Client: The target is a nuclear transport factor 2 family protein from Georgenia.

Target sequence: MSATDPAAVVAAYYTALRAGDVESWLAVFSPHAEVTNPAGTPPVSGPVALRELWEELTCPFRGLDVTEDLVRLTAAGAAVKWTVRGVPWAGEPVSAEGIDVFETDGAGRIITLSSYWDPSHVRDQLCRCPSSTPDGA

Starting minibinder: MSREEVLERVERFRRRFGIPLGASDFEFDEEEVRILSSSPRDPRFRELLLRLMRAYYRRRRRRR

Co-folded model of the target and the binder:
């Protein structure tokens, strides 16, 4: 297996998300990695800021069950179409889909990650309480 | 952690999911400050944060 193949670190990224393991998640990144989530927002870099990003994304949920629906690799990185199901601490499960675009370095660590997804879709599911709430069921 | 730091922490979670800012909706009693100063992995933190996000989102929608 070539040392320039990013498949291992990309798989480790999603495995850490599924496991809820922030330390394993942080370990996949170069110290100078730039992460944009969602794409188009200011990048996040460094272990303190990345830990904060992890906390922001995961805190509403007991767990995240992410699936890599489609993975396309080059020597320079990957593009991944994913789905995720999140079970919040209270309320109904939510789901999202998106695309992650990774660039990796020669040591097999992530140096750039851009995540294309619409947080408002998750927000609407997570925060909306339609009239079908159980208080009258 | 100061009340300002707690507010900024809550603001980061709100912005992550695009919940509109409403500064008057962030008044915390001493117990809430203690909980929001703790680890984000603490279940009490997560439950309180989620309740605040939902309450704030619902108030914002009702004003529109």

Consultant: The structures and outcomes we discuss all come from computation, with nothing measured.

Client: What verdict would you give F17E with R46Y?

Consultant: Unfavourable; predicted binding goes down, and the mutant has no reliable placement. The binder's Phe17 lies against target Pro60, Trp117 and Val122, a greasy patch that probably suits glutamate poorly. Tyrosine may also miss binder Arg46's hydrogen bond to the target's Phe61 backbone. The starting design remains the parent sequence.

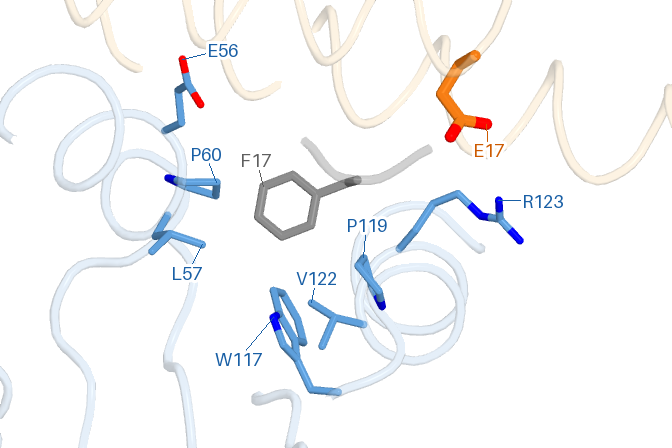
F17E overlaid on the earlier pose near target Pro60, Trp117 and Val122, with the old side chain gray, the new orange and target residues blue. Dashes in these pictures mark polar contacts in a single prediction; the text follows the consensus of the predictions, so the two can differ.

Client: What does G18N do to binding?

Consultant: Nothing notable; predicted binding holds steady. The binder's loop keeps its backbone hydrogen bond to target Arg123, and Asn18 adds one to Ser120. Losses elsewhere, including binder Tyr57's bond to target Asp124, may offset that. The edit is not kept.

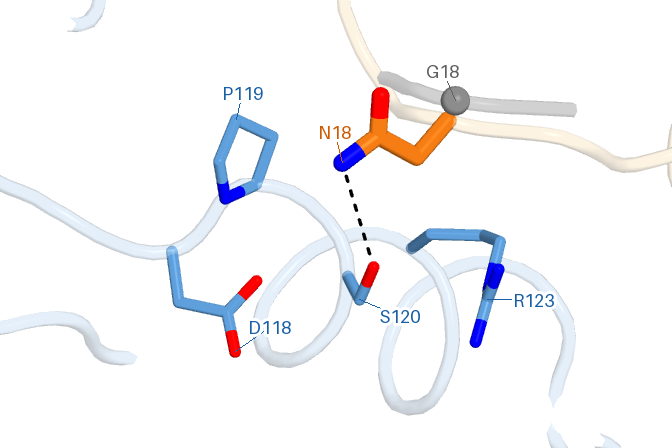
G18N beside target Ser120 and Arg123.

Client: Does G18N help or hurt alongside L7A?

Consultant: The pair helps in the predictions and enters the parent sequence. Asn18 again bonds to target Ser120 and Arg123. Since G18N alone is neutral, L7A seems to matter, but this first-helix position has no lasting target contact to explain why.

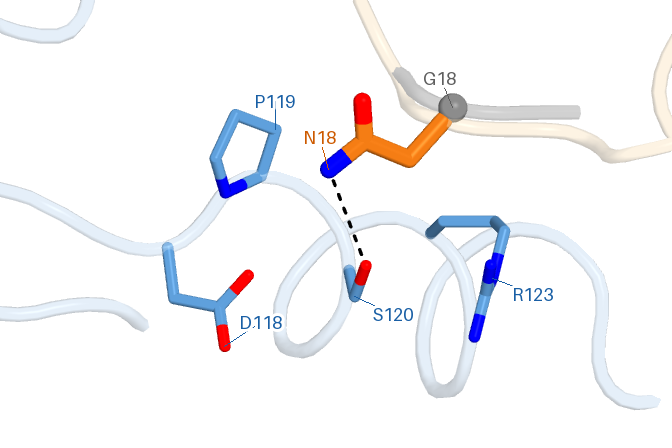
G18N with target Pro119, Ser120 and Arg123.

Client: What is your verdict on N18D with P40K?

Consultant: Very unfavourable; computed binding drops sharply, with no trustworthy pose. Aspartate puts a charge where binder Asn18 bonds to target Ser120, and lysine removes the rigid loop proline resting on target Glu55. Either could be responsible.

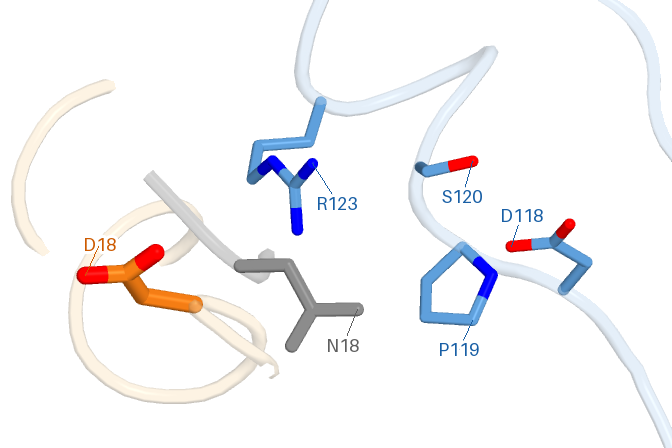
N18D near target Asp118, Ser120 and Arg123.

Client: What do P40E and F45V do?

Consultant: They greatly weaken predicted binding, leaving the pose uncertain. Glutamate at binder position 40 might repel target Glu55, while valine may be too short to replace Phe45, in the third helix, against target Cys59.

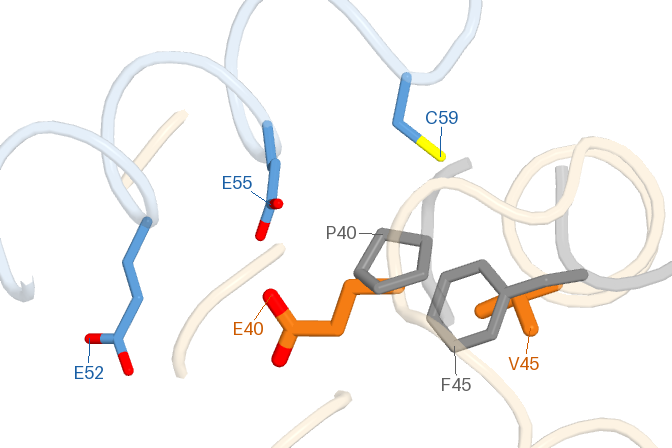
P40E and F45V overlaid on the earlier pose near target Glu55 and Cys59.

Client: Does E27P help or hurt?

Consultant: It is predicted to help, and is kept. Neither residue at this binder loop position holds a target contact. Proline might stiffen the loop, but that is conjecture.

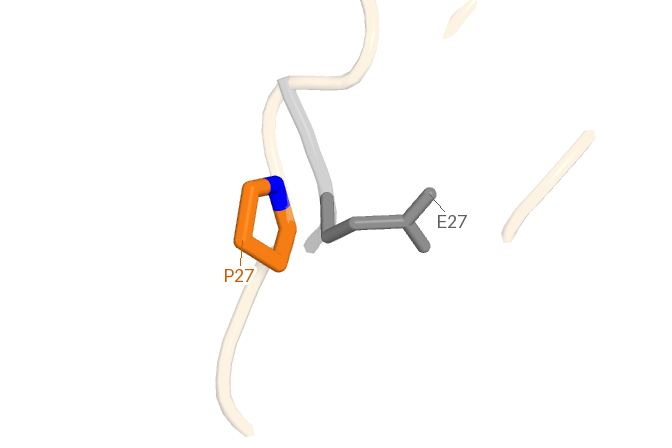
E27P, with no target residue close enough to draw.

Client: How would you judge F17V with E47I?

Consultant: Very unfavourable; modelled binding falls steeply and no convincing complex forms. Valine probably cannot span target Leu57, Pro60, Trp117 and Val122 as binder Phe17 does. Binder Glu47, which touches target Trp89, changes too, so the blame is unresolved.

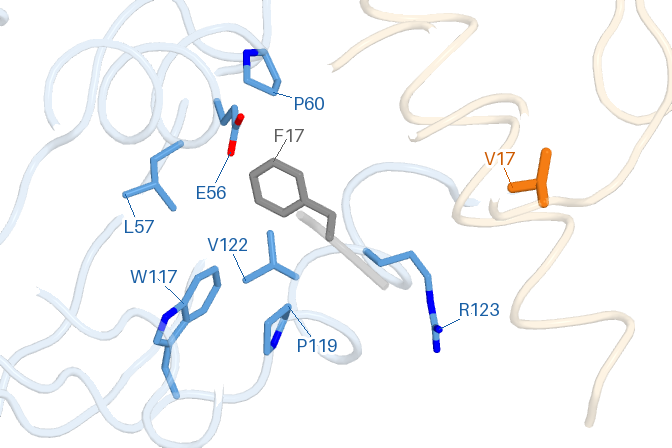
F17V overlaid on the earlier pose near target Leu57, Pro60, Trp117 and Val122.

Client: What do G22D, E32Q and L49M do together?

Consultant: They strengthen predicted binding, and all are carried forward. Binder positions 22 and 32 make no regular target contact, while Met49 sits against target Cys59 as leucine did. Binder Arg46 gains hydrogen bonds to the target backbone at Thr58 and Cys59. Flexible methionine may allow a closer fit, but no single edit can be credited.

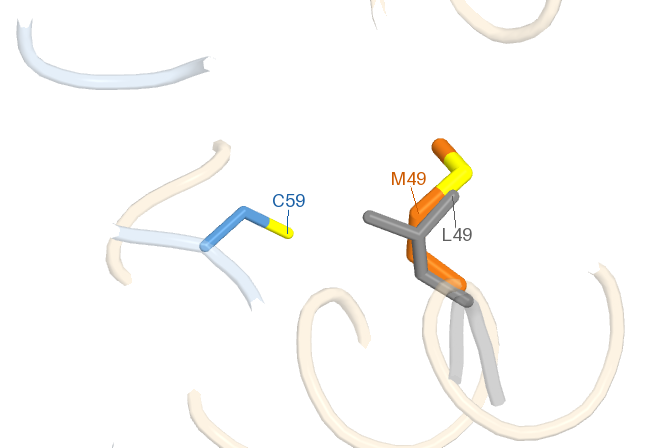
L49M beside target Cys59.

Client: Do F17I and E47R help or hurt?

Consultant: They hurt predicted binding badly, and the mutant finds no dependable position. Isoleucine is hydrophobic but lacks binder Phe17's broad ring, plausibly underfilling the patch around target Pro60 and Trp117. The charge reversal beside target Trp89 cannot be judged separately here.

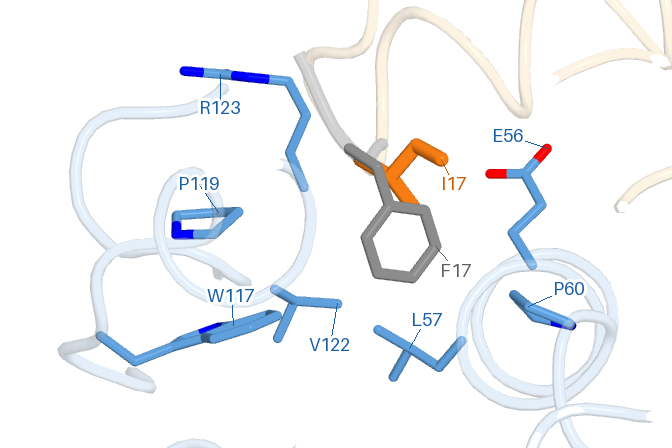
F17I near target Pro60, Trp117 and Val122.

Client: What verdict would you give R12K with F45I?

Consultant: Strongly unfavourable; expected binding plunges and the pose is unresolved. Lysine keeps binder Arg12's charge but may not reproduce its salt bridge with target Glu56. Isoleucine removes the ring against target Cys59. Both looks like conservative swaps, yet the pair is poorly tolerated.

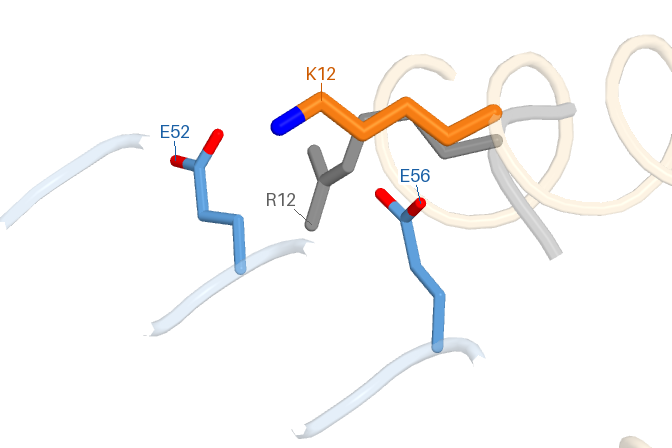
R12K overlaid on the earlier pose near target Glu52 and Glu56.

Client: What does R16P do to binding?

Consultant: It severely weakens it in the predictions, with no credible pose. Binder Arg16 forms a salt bridge with target Glu56, bonds to the Asn37 backbone and lies along Leu53 and Leu57. Proline offers neither that charge nor that reach, and may also distort the first helix.

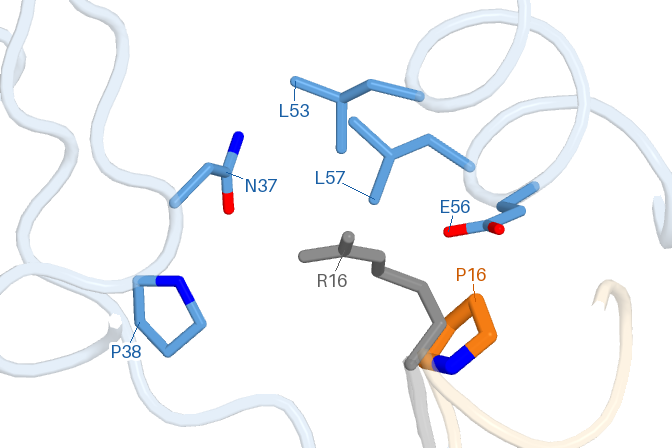
R16P near target Asn37, Leu53, Glu56 and Leu57.

Client: Does R46H help or hurt?

Consultant: It hurts computed binding greatly. Binder His46 still bonds to the target's Cys59 backbone and touches Trp89, now Pro60 too, but arginine's bonds to Thr58 and Phe61 disappear. Binder Phe17 also loses target Leu57 and Pro60. Arginine's length and multiple hydrogen-bond donors appear important, and new packing elsewhere does not compensate.

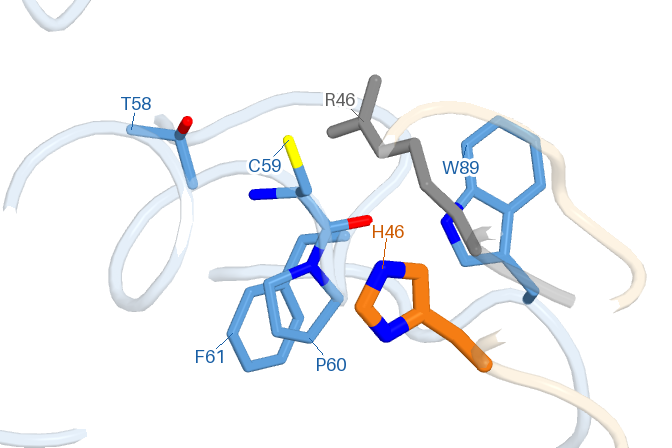
R46H with target Thr58, Cys59, Pro60, Phe61 and Trp89.

Client: Your verdict on P43E with E47R?

Consultant: Favourable; predicted binding goes up, and both join the parent sequence. These third-helix positions still touch target Trp89, and Arg47 adds a hydrogen bond to its backbone, where glutamate lacks a side-chain donor. That may contribute, though P43E could too. It also suggests F17I was the problem in the earlier E47R mutant.

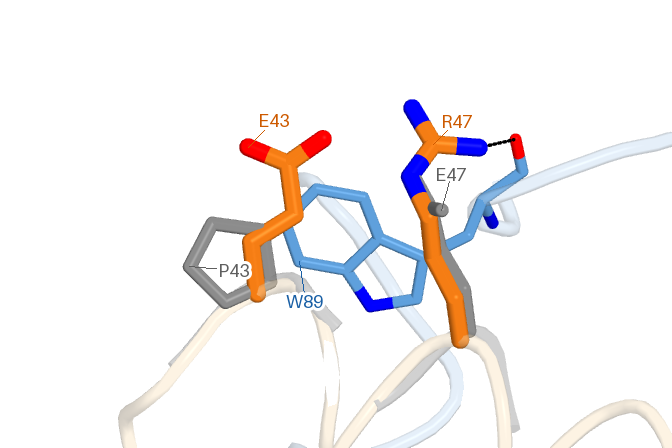
E47R and P43E beside target Trp89.

Client: What do S39D and R51E do?

Consultant: Little; modelled binding holds steady, so neither is kept. Binder Asp39 brings a negative charge near target Glu55, where serine had no stable contact, apparently at little net cost. Binder position 51 engages the target neither before nor after.

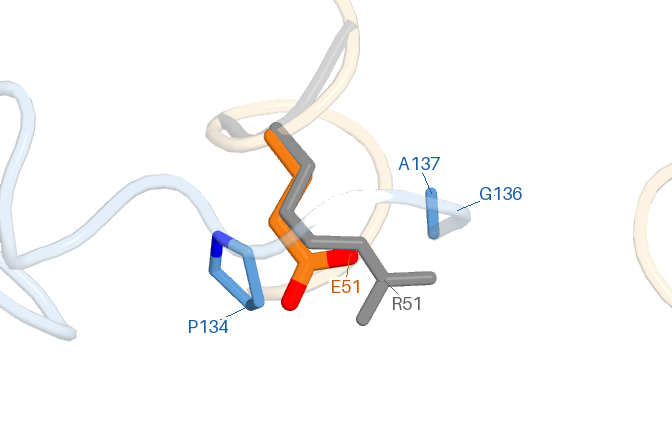
R51E near target Pro134, Gly136 and Ala137.

Client: Do R46I and R58H help or hurt?

Consultant: They hurt heavily in the predictions, and the placement becomes unreliable. Isoleucine's side chain cannot make binder Arg46's hydrogen bonds, and histidine may fall short of the target backbone at Cys127 and Arg128, which binder Arg58 reaches. Given R46H, losing Arg46 might suffice.

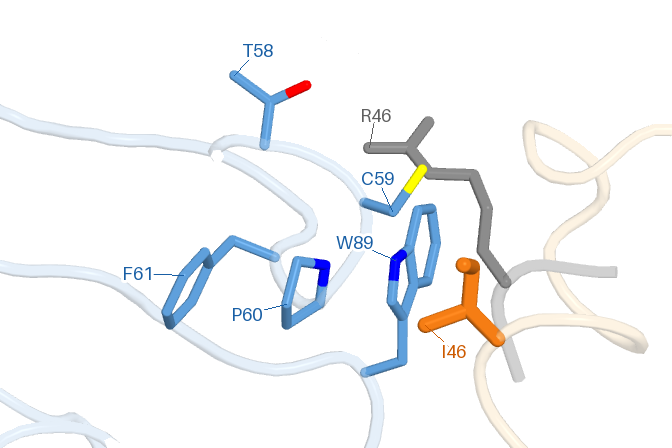
R46I near target Thr58, Cys59, Phe61 and Trp89.

Client: How do you rate S2T, P20T and R44A together?

Consultant: Very unfavourable; predicted binding falls sharply, without a settled pose. None of these binder positions has a persistent target contact in the parent sequence, so contacts give no explanation. Pro20 might shape the loop following Phe17.

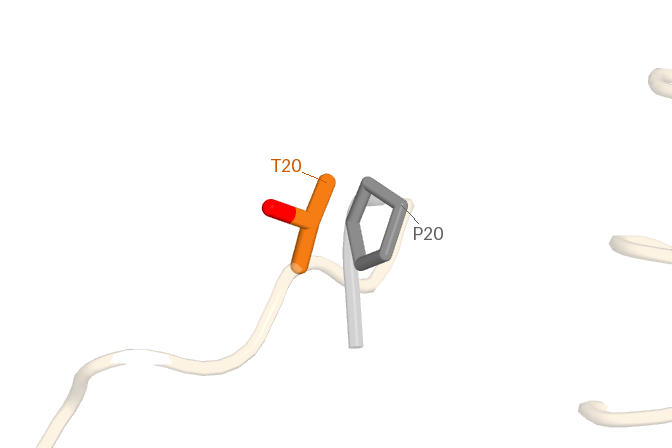
P20T overlaid on the earlier pose, with no target residue close enough to draw.

Client: What does F17V do alone?

Consultant: It weakens predicted binding drastically, again leaving no reliable pose. This isolates binder position 17. With glutamate, isoleucine and valine all appearing in poorer mutants, the patch of target Leu57, Pro60, Trp117 and Val122 seems to need a large ring, beyond mere hydrophobicity.

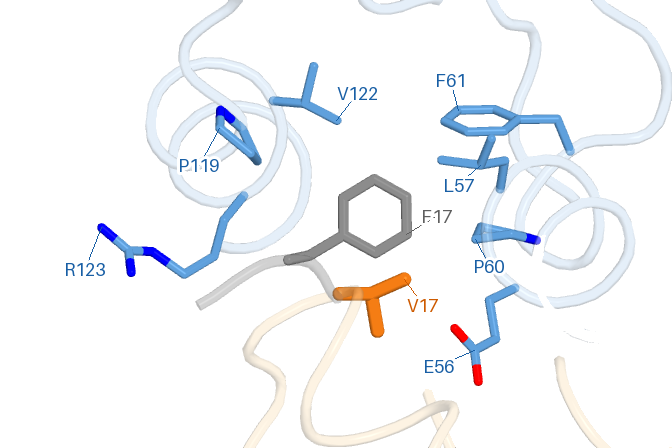
F17V near target Leu57, Pro60 and Val122.

Client: Do R14A and R62A help or hurt?

Consultant: They are predicted to help, and both are kept. Neither binder position keeps contact with the target, though binder Phe17 now also reaches target Phe61. Alanine may steady the helices or ease crowded positive charge; the contacts do not settle it.

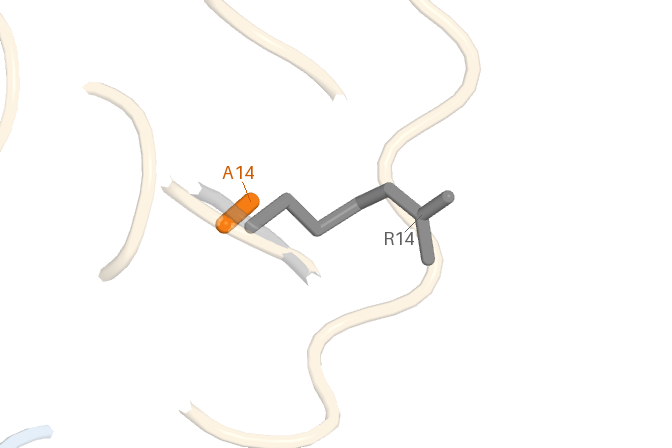
R14A, with no target residue close enough to draw.

Client: Which design is best overall?

Consultant: That mutant, carrying L7A, R14A, G18N, G22D, E27P, E32Q, P43E, E47R, L49M and R62A. It is predicted to bind far better than the start, with a confidently modelled interface.

Final sequence: MSREEVAERVERFARRFNIPLDASDFPFDEEQVRILSSSPRDERFRRLMLRLMRAYYRRRRARR

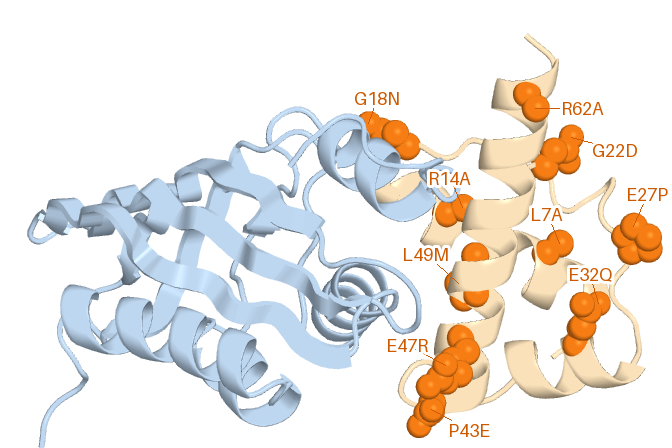
The final complex, with the target pale blue, the binder pale orange and side chains differing from the start as orange spheres.

Client: What does this target want from a binder?

Consultant: The predictions favour Phe17 on the target's hydrophobic patch, Arg16 at target Glu56 and Asn37, and Arg46 bonding to the target backbone at Thr58, Cys59 and Phe61. Single edits support these most directly.

With less direct evidence, they favour binder Arg12 at target Glu56, Pro40 at Glu55, Asn18 at Ser120, and bulky nonpolar Phe13, Phe45 and Met49 around Cys59. Binder Arg47, Arg54 and Arg58 donate hydrogen bonds to the target backbone around Trp89 and Cys127, while binder Tyr57 engages target Arg123 and Asp124.

They argue against shrinking the binder's aromatic rings at 17 and 45, putting proline at 16, shortening Arg46 or charging position 40, although the evidence at 40 and 45 comes only from paired edits. Edits away from the interface accompany both predicted gains and a large loss, so those positions cannot be assumed free to change.